Side-chain swaps in a nanobody against a CGNR zinc finger protein

The target is a zinc finger CGNR domain-containing protein from Actinomycetes, possibly a single domain of it. Its sequence is: MFVGGHVALNLVNTVAWRLDPARREERLPDDDALRRWAEAAGFTVVADGGVTEVRELREVAHRVLEPLATGAEPGDVEPLRRLIVGALARAEVASVVPLEWRIPVHGTRDLRDALALETWRLLQFEDLTRLCRCADDGCGRLFLDRSRNGSRRWCSSADCGNRERARRHYQRARR

The starting nanobody is: DVQLVESGGGLVQPGGSLRLSCAASESLSKINSMAWYRQGPGEQRELVAVIMGERRINYADSVKGRFTISRDNAKNMVYLLMSNLRPEDTAVYYCNRKNQEPWGQGTQVTVSS

A model of the two together, with the target as the first chain:
Amino acid sequence: MFVGGHVALNLVNTVAWRLDPARREERLPDDDALRRWAEAAGFTVVADGGVTEVRELREVAHRVLEPLATGAEPGDVEPLRRLIVGALARAEVASVVPLEWRIPVHGTRDLRDALALETWRLLQFEDLTRLCRCADDGCGRLFLDRSRNGSRRWCSSADCGNRERARRHYQRARR
Amino acid sequence: DVQLVESGGGLVQPGGSLRLSCAASESLSKINSMAWYRQGPGEQRELVAVIMGERRINYADSVKGRFTISRDNAKNMVYLLMSNLRPEDTAVYYCNRKNQEPWGQGTQVTVSS
């Protein structure tokens, strides 16, 4: 389920329960999982590999995005810069007005490059004042809060929101 | 981690002005984003203004042009200057790093004739 509101956030969210070591789960364990994820995200995927490279980009991006989502300073941005610049150097111009970049996805590096460009687009064009981390204390998912009042607290009301409401109800009942 | 104490609220007539203050327990130069939220009676907490770094500021549409967020890193203070206040601005106002627990007690702003 995609809850981030941007594909780069949906990528970093492929580690479930980031804040809870007991529940933490890799959702891209192998190339088949990556292929299914990428197809669901709207990429045309060719055969073979790439999960290691995509997971590396994912963690590089997360190290920048997660502090921004919680109001902290991002750490070292240089690894992300190198990945974005490399992706742009290999990209095609898809249009000039507006200027758009495209990476045709044929292999492992191409998907990593396409996702690096999506990370750049998130950072460049989205309103990062609305970049948030889920309020659940174990979840760790990141999302863009596009709600009218800036009031979205959870990555999913039907998932983490319901879990917190049920937990508070249970705790009150036991008192 | 970061403790935030809001102050500066009060009772004011429509059209009046107030300046809210937020004192931070950590150096603001190490905090990328600070925001003001408000919660009216029976309502959910909503974003009012956010300052990200030194230059990226965003306001809720309902307050744009009337409210100004600023930060003073040397004093570890964040401010919300509110002008041309309206009854619908009545709320408890909170500062926060970005919707992160825990929340402070807030400061009450009441706009009434």

The site spans the target's helix end and loop at Pro67 to Pro74, a stretch from Asp127 to Arg133, and a loop around Arg148 to Arg153. Numbering is sequential along each chain and follows no antibody scheme. All structures and effects come from computation, so real binding may differ. Each mutant is compared with the template, the best design at that point. Swapped residues belong to the nanobody, and their contact partners to the target.

The first mutant, Arg56Tyr, replaces a CDR2 residue with no steady target contact. Predicted affinity is higher, and this becomes the template. Tyr56 hydrogen bonds to the backbone of Glu126 and Leu128 and packs against Leu128 and Thr129. An uncharged side chain may settle here more readily than arginine.

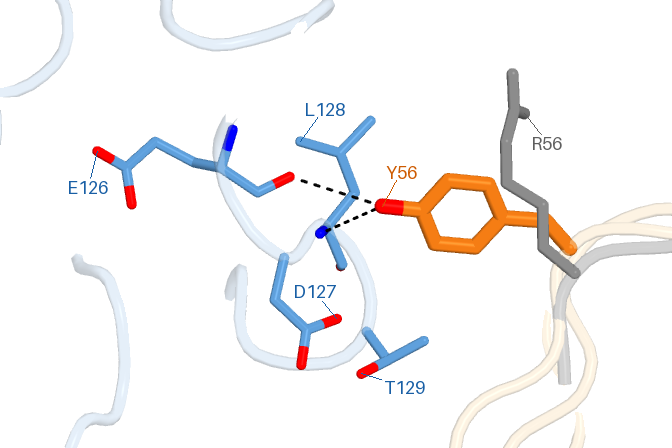
Arg56Tyr beside the target's Glu126 to Thr129, with the old side chain gray, the new one orange and target residues blue. Dashes in these pictures mark polar contacts in a single prediction; the text goes by what most predictions agree on, which may be fewer bonds.

Asn32Tyr + Ser33Ala + Asn58Ser alters CDR1 and CDR2. Asn32 and Ser33 form backbone hydrogen bonds with Gly71, and Asn32 lies against Ala72 and Glu73, while Asn58 bonds to Asp127 and touches Thr129. The combination is predicted to be neutral and is set aside. These contacts persist, and Tyr32 also reaches Leu68 and Pro74, without evident net benefit.

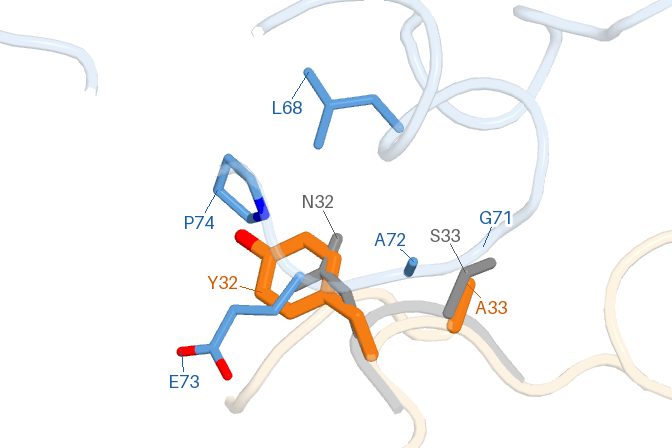
Asn32Tyr and Ser33Ala with the target's Leu68 and Gly71 to Pro74.

Asn32Tyr + Asn99Arg pairs the same tyrosine with a CDR3 swap, where Asn99 bonds to the backbone of Ser151. This mutant is expected to be a weaker binder. Tyr32 packs as before and Arg99 bonds to the backbone of Gly150, but the nanobody's Arg45 and Tyr56 lose their bonds to the target backbone. Those losses may account for the decline.

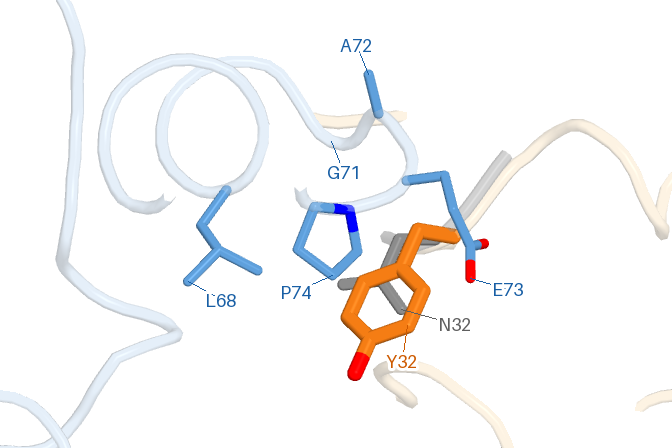
Asn32Tyr with the target's Leu68 and Gly71 to Pro74.

Asn32Ser + Ser33Gly + Asn58Arg revisits the CDR1 pair on Gly71 and the asparagine bonded to Asp127. The swaps are predicted to strengthen binding and enter the template. Ser32 bonds to the backbone of Gly71 and Ala72, Gly33 only grazes Gly71, and the nanobody's Lys30 gains a backbone bond with Glu73. Arg58 forms a salt bridge with Asp127 and hydrogen bonds to Thr129, despite the nearby positive Arg130. Closer backbone pairing and the charge pair are both plausible causes.

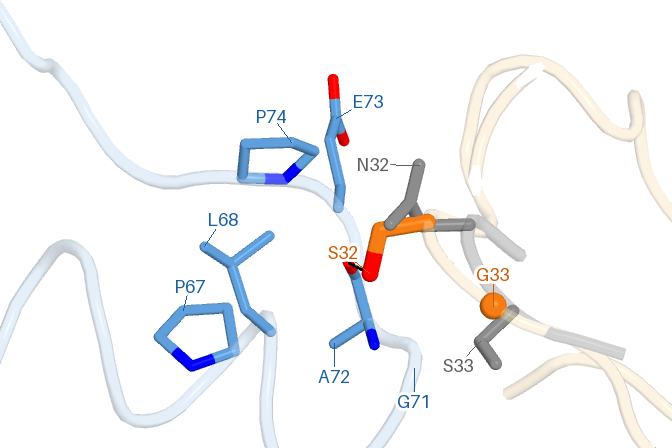
Asn32Ser and Ser33Gly with the target's Pro67, Leu68 and Gly71 to Pro74.

In Ile31Leu + Val50Thr + Tyr56Phe, the outgoing Ile31 brushes Gly71 and Ala72, Val50 rests on Thr129, and Tyr56 by now only skims Thr129. Predicted affinity is essentially unchanged, so the template stands. Leu31 packs against Ala72, Thr50 and Phe56 behave like their predecessors, and the nanobody's Lys30 loses its backbone bond. The tyrosine hydroxyl appears dispensable at this stage.

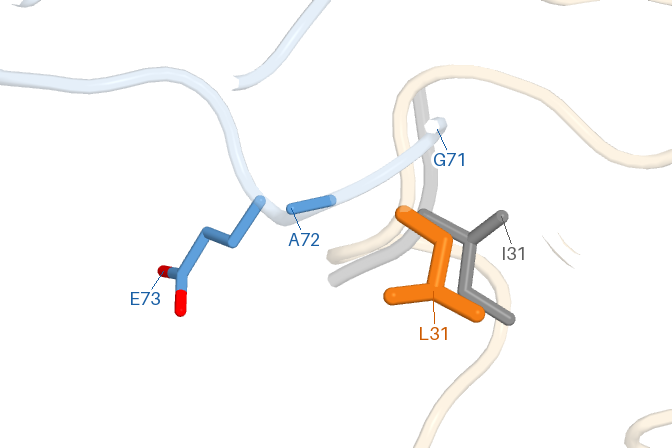
Ile31Leu beside the target's Gly71, Ala72 and Glu73.

Tyr56Asn exchanges that lightly touching ring for a short amide. The swap is predicted to be beneficial and is carried forward. Asn56 packs against Thr129, suggesting that a compact side chain fits this spot better than a ring.

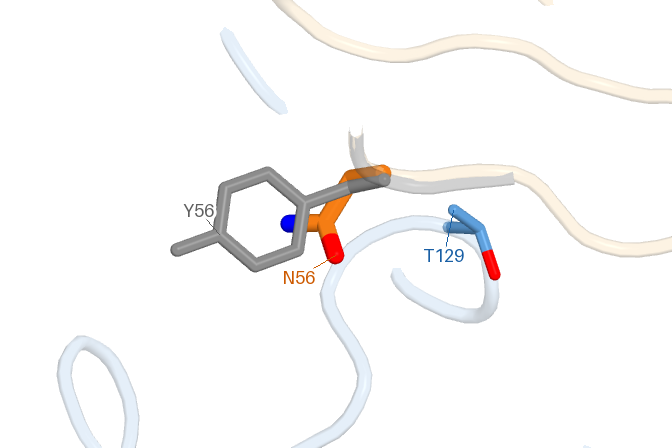
Tyr56Asn beside the target's Thr129.

Lys30Tyr + Ser32Asp changes CDR1 where Lys30 pairs with the backbone of Glu73, and Ser32 with that of Gly71 and Ala72. Predicted affinity is much lower. Tyr30 hardly reaches Glu73, while Asp32 loses the bonds to Ala72 and lies against Glu73. Removing a positive charge and adding a negative one beside this glutamate probably disturbs the pairing, though neither swap is tested alone.

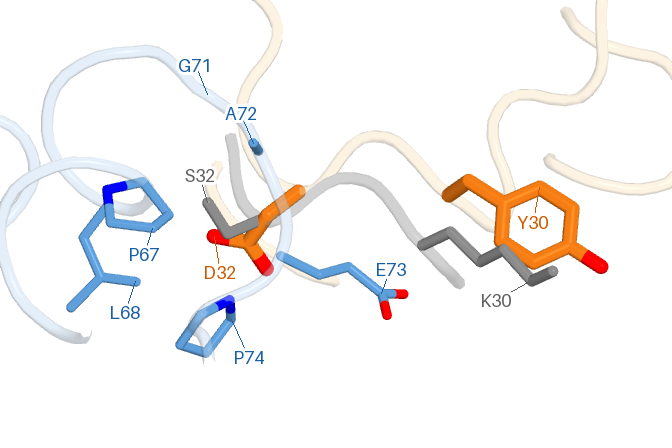
Lys30Tyr and Ser32Asp with the target's Pro67, Leu68 and Gly71 to Pro74.

Ile31Leu + Gly33Ser replaces the marginal isoleucine and a glycine that, in the current template, bonds to the Gly71 backbone. The pair is predicted to weaken binding. Leu31 makes only faint contact and Ser33 keeps the bond, but neighbouring Ser32 loses its backbone pairing with Ala72 and its contact with Pro74. Since Leu31 appears earlier in a neutral mutant, the added side chain at 33 is the likelier cause.

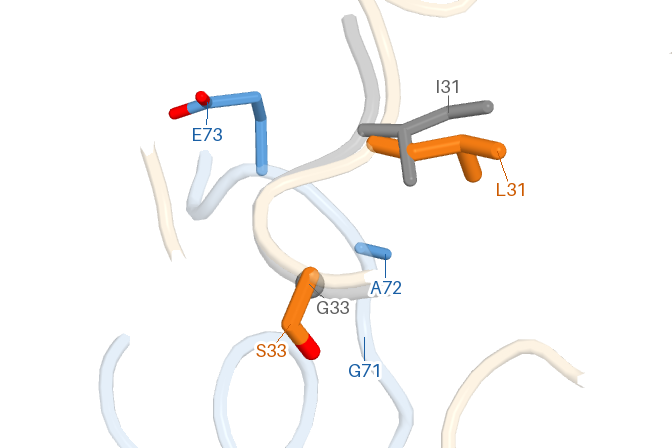
Ile31Leu and Gly33Ser beside the target's Gly71, Ala72 and Glu73.

Ile57Met concerns a CDR2 residue at the fringe of Thr129. No appreciable change in binding is predicted, and isoleucine stays. Methionine is just as peripheral.

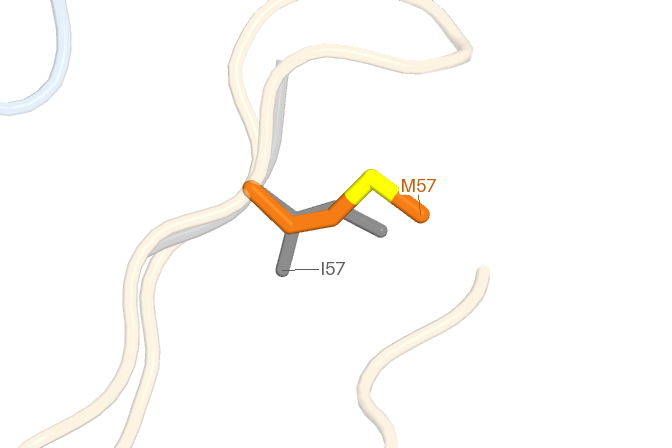
Ile57Met, with no target residue close enough to be drawn.

Gly33Asn + Met52Val alters the glycine on Gly71 and a CDR2 methionine that spans Leu68, Leu128 and Thr129. The expected result is a weaker binder. Asn33 trades the Gly71 bond for bonds to the backbone of Leu68 and Ala69, and the shorter Val52 no longer reaches Leu128. A shifted CDR1, reduced hydrophobic packing or both could be responsible.

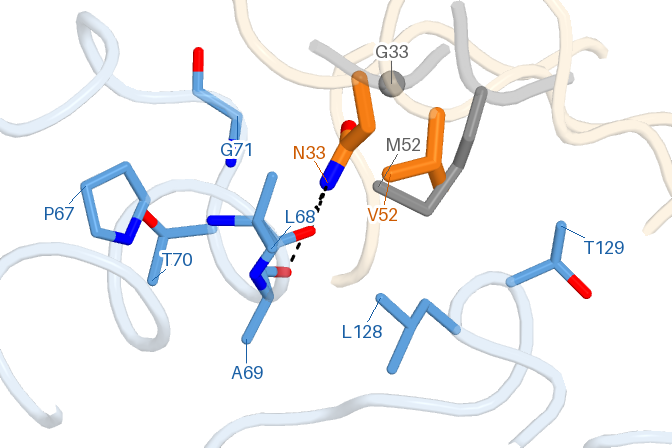
Gly33Asn and Met52Val with the target's Pro67 to Gly71, Leu128 and Thr129.

Ile57Leu returns to the isoleucine at the edge of Thr129. It is predicted to be neutral and is not retained. Leucine also makes little contact, so this position seems to contribute little directly.

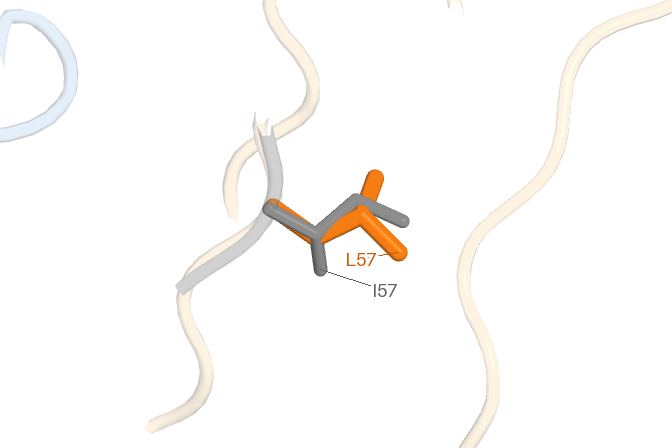
Ile57Leu, with no target residue near enough to be shown.

Asn99Gln lengthens a side chain that now only brushes Ala135 and Arg153. Predicted affinity stays about level, leaving the template as it is. Gln99 sits loosely near Arg152 and Arg153 and forms no firm contact.

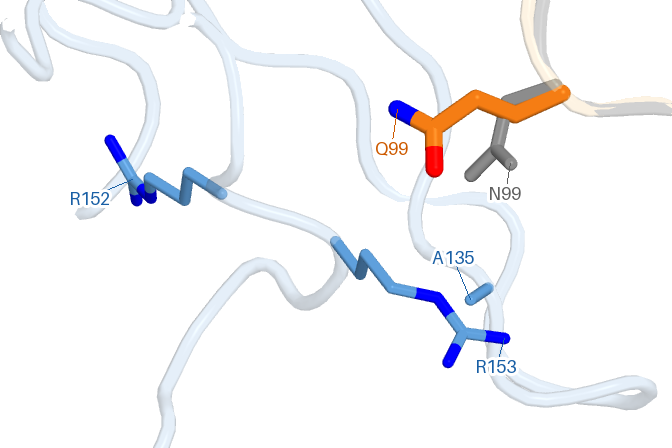
Asn99Gln near the target's Ala135, Arg152 and Arg153.

Met34Ile + Asn99Arg changes the same asparagine along with a CDR1 methionine that has no steady target contact. This mutant is expected to be a stronger binder and becomes the template. The contacts do not explain the gain: Ile34 stays off the target, and Arg99 lies near the like-charged Arg153. Arg99 also occurs in an earlier mutant with lower predicted affinity, so an indirect effect of Ile34 is possible but unproven.

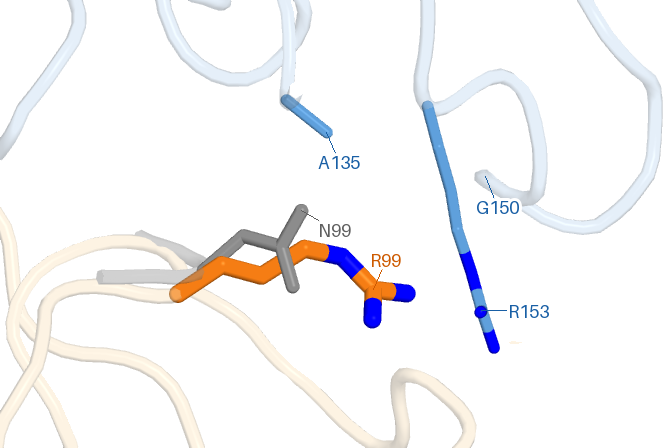
Asn99Arg near the target's Ala135, Gly150 and Arg153.

Arg58Thr + Lys98Leu replaces two basic residues. Arg58 bonds to Thr129 and packs against Arg130, while Lys98 in CDR3 bonds to the backbone of Leu68, Leu128 and Leu131. The swaps are predicted to weaken binding greatly. Thr58 still bonds to Thr129, and also to Asp127, but Leu98 merely rests on Thr70 and Gly71. Leucine cannot donate side-chain hydrogen bonds to backbone carbonyls as lysine does, which probably explains much of the loss, although Thr58 may contribute.

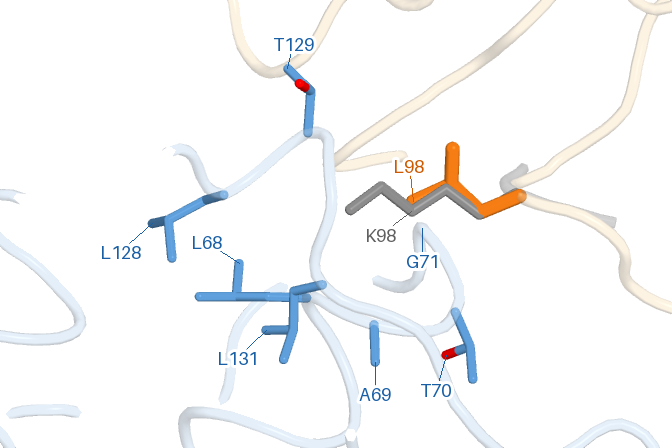
Lys98Leu with the target's Leu68 to Gly71, Leu128, Thr129 and Leu131.

Lys30Thr + Gly33Arg + Asn56Phe changes the residues touching Glu73, Gly71 and Thr129, respectively. Predicted affinity is far lower, and the mutant is dropped. No reliable bound arrangement emerges, so its contacts cannot be read. A bulky arginine at 33 may obstruct the approach of CDR1, but the other swaps also undo existing features of the interface.

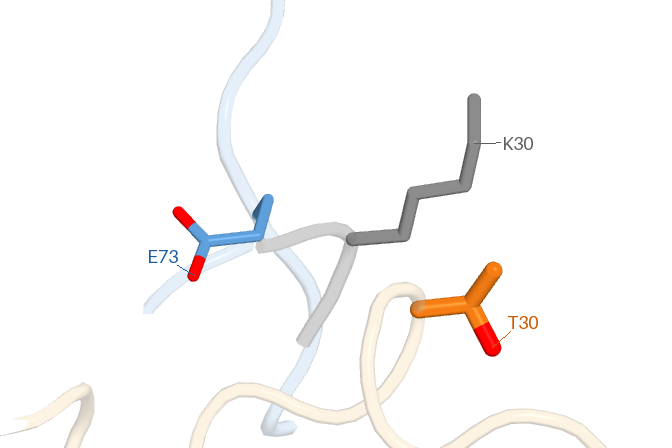
Lys30Thr with the target's Glu73.

The best design overall is the template produced by Met34Ile + Asn99Arg. Relative to the start it carries Asn32Ser + Ser33Gly + Met34Ile + Arg56Asn + Asn58Arg + Asn99Arg, with much higher predicted affinity and a confidently modelled interface. Its sequence is: DVQLVESGGGLVQPGGSLRLSCAASESLSKISGIAWYRQGPGEQRELVAVIMGERNIRYADSVKGRFTISRDNAKNMVYLLMSNLRPEDTAVYYCNRKRQEPWGQGTQVTVSS

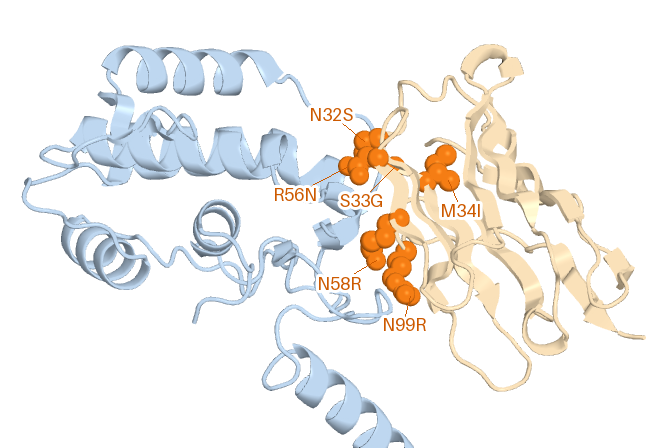
The final complex, with the target pale blue, the nanobody pale orange and side chains that differ from the start as orange spheres.

The predictions favor a binder that engages this target's exposed backbone. Along the target's Gly71 to Glu73, that means Lys30 and a small Ser32 and Gly33 in CDR1. In CDR3, it means Lys98, whose amine links the backbone of the target's Leu68, Leu128 and Leu131. Around the target's Thr129, the preferred CDR2 has Val50, a long hydrophobic Met52, a compact Asn56 and a hydrogen-bonding Arg58. The final model also shows the nanobody's Asp61 in a salt bridge with Arg148 and its Gln100 bonded to Arg133, though neither is tested. Position 57 accepts similar hydrophobic residues, and Ile34 and Arg99 are favored together for unclear reasons.

Changes to avoid, inferred mostly from combined swaps, are added bulk at 33, an acid at 32 beside the target's Glu73, loss of Lys30, a shorter side chain at 52 and, especially, a nonpolar residue in place of Lys98.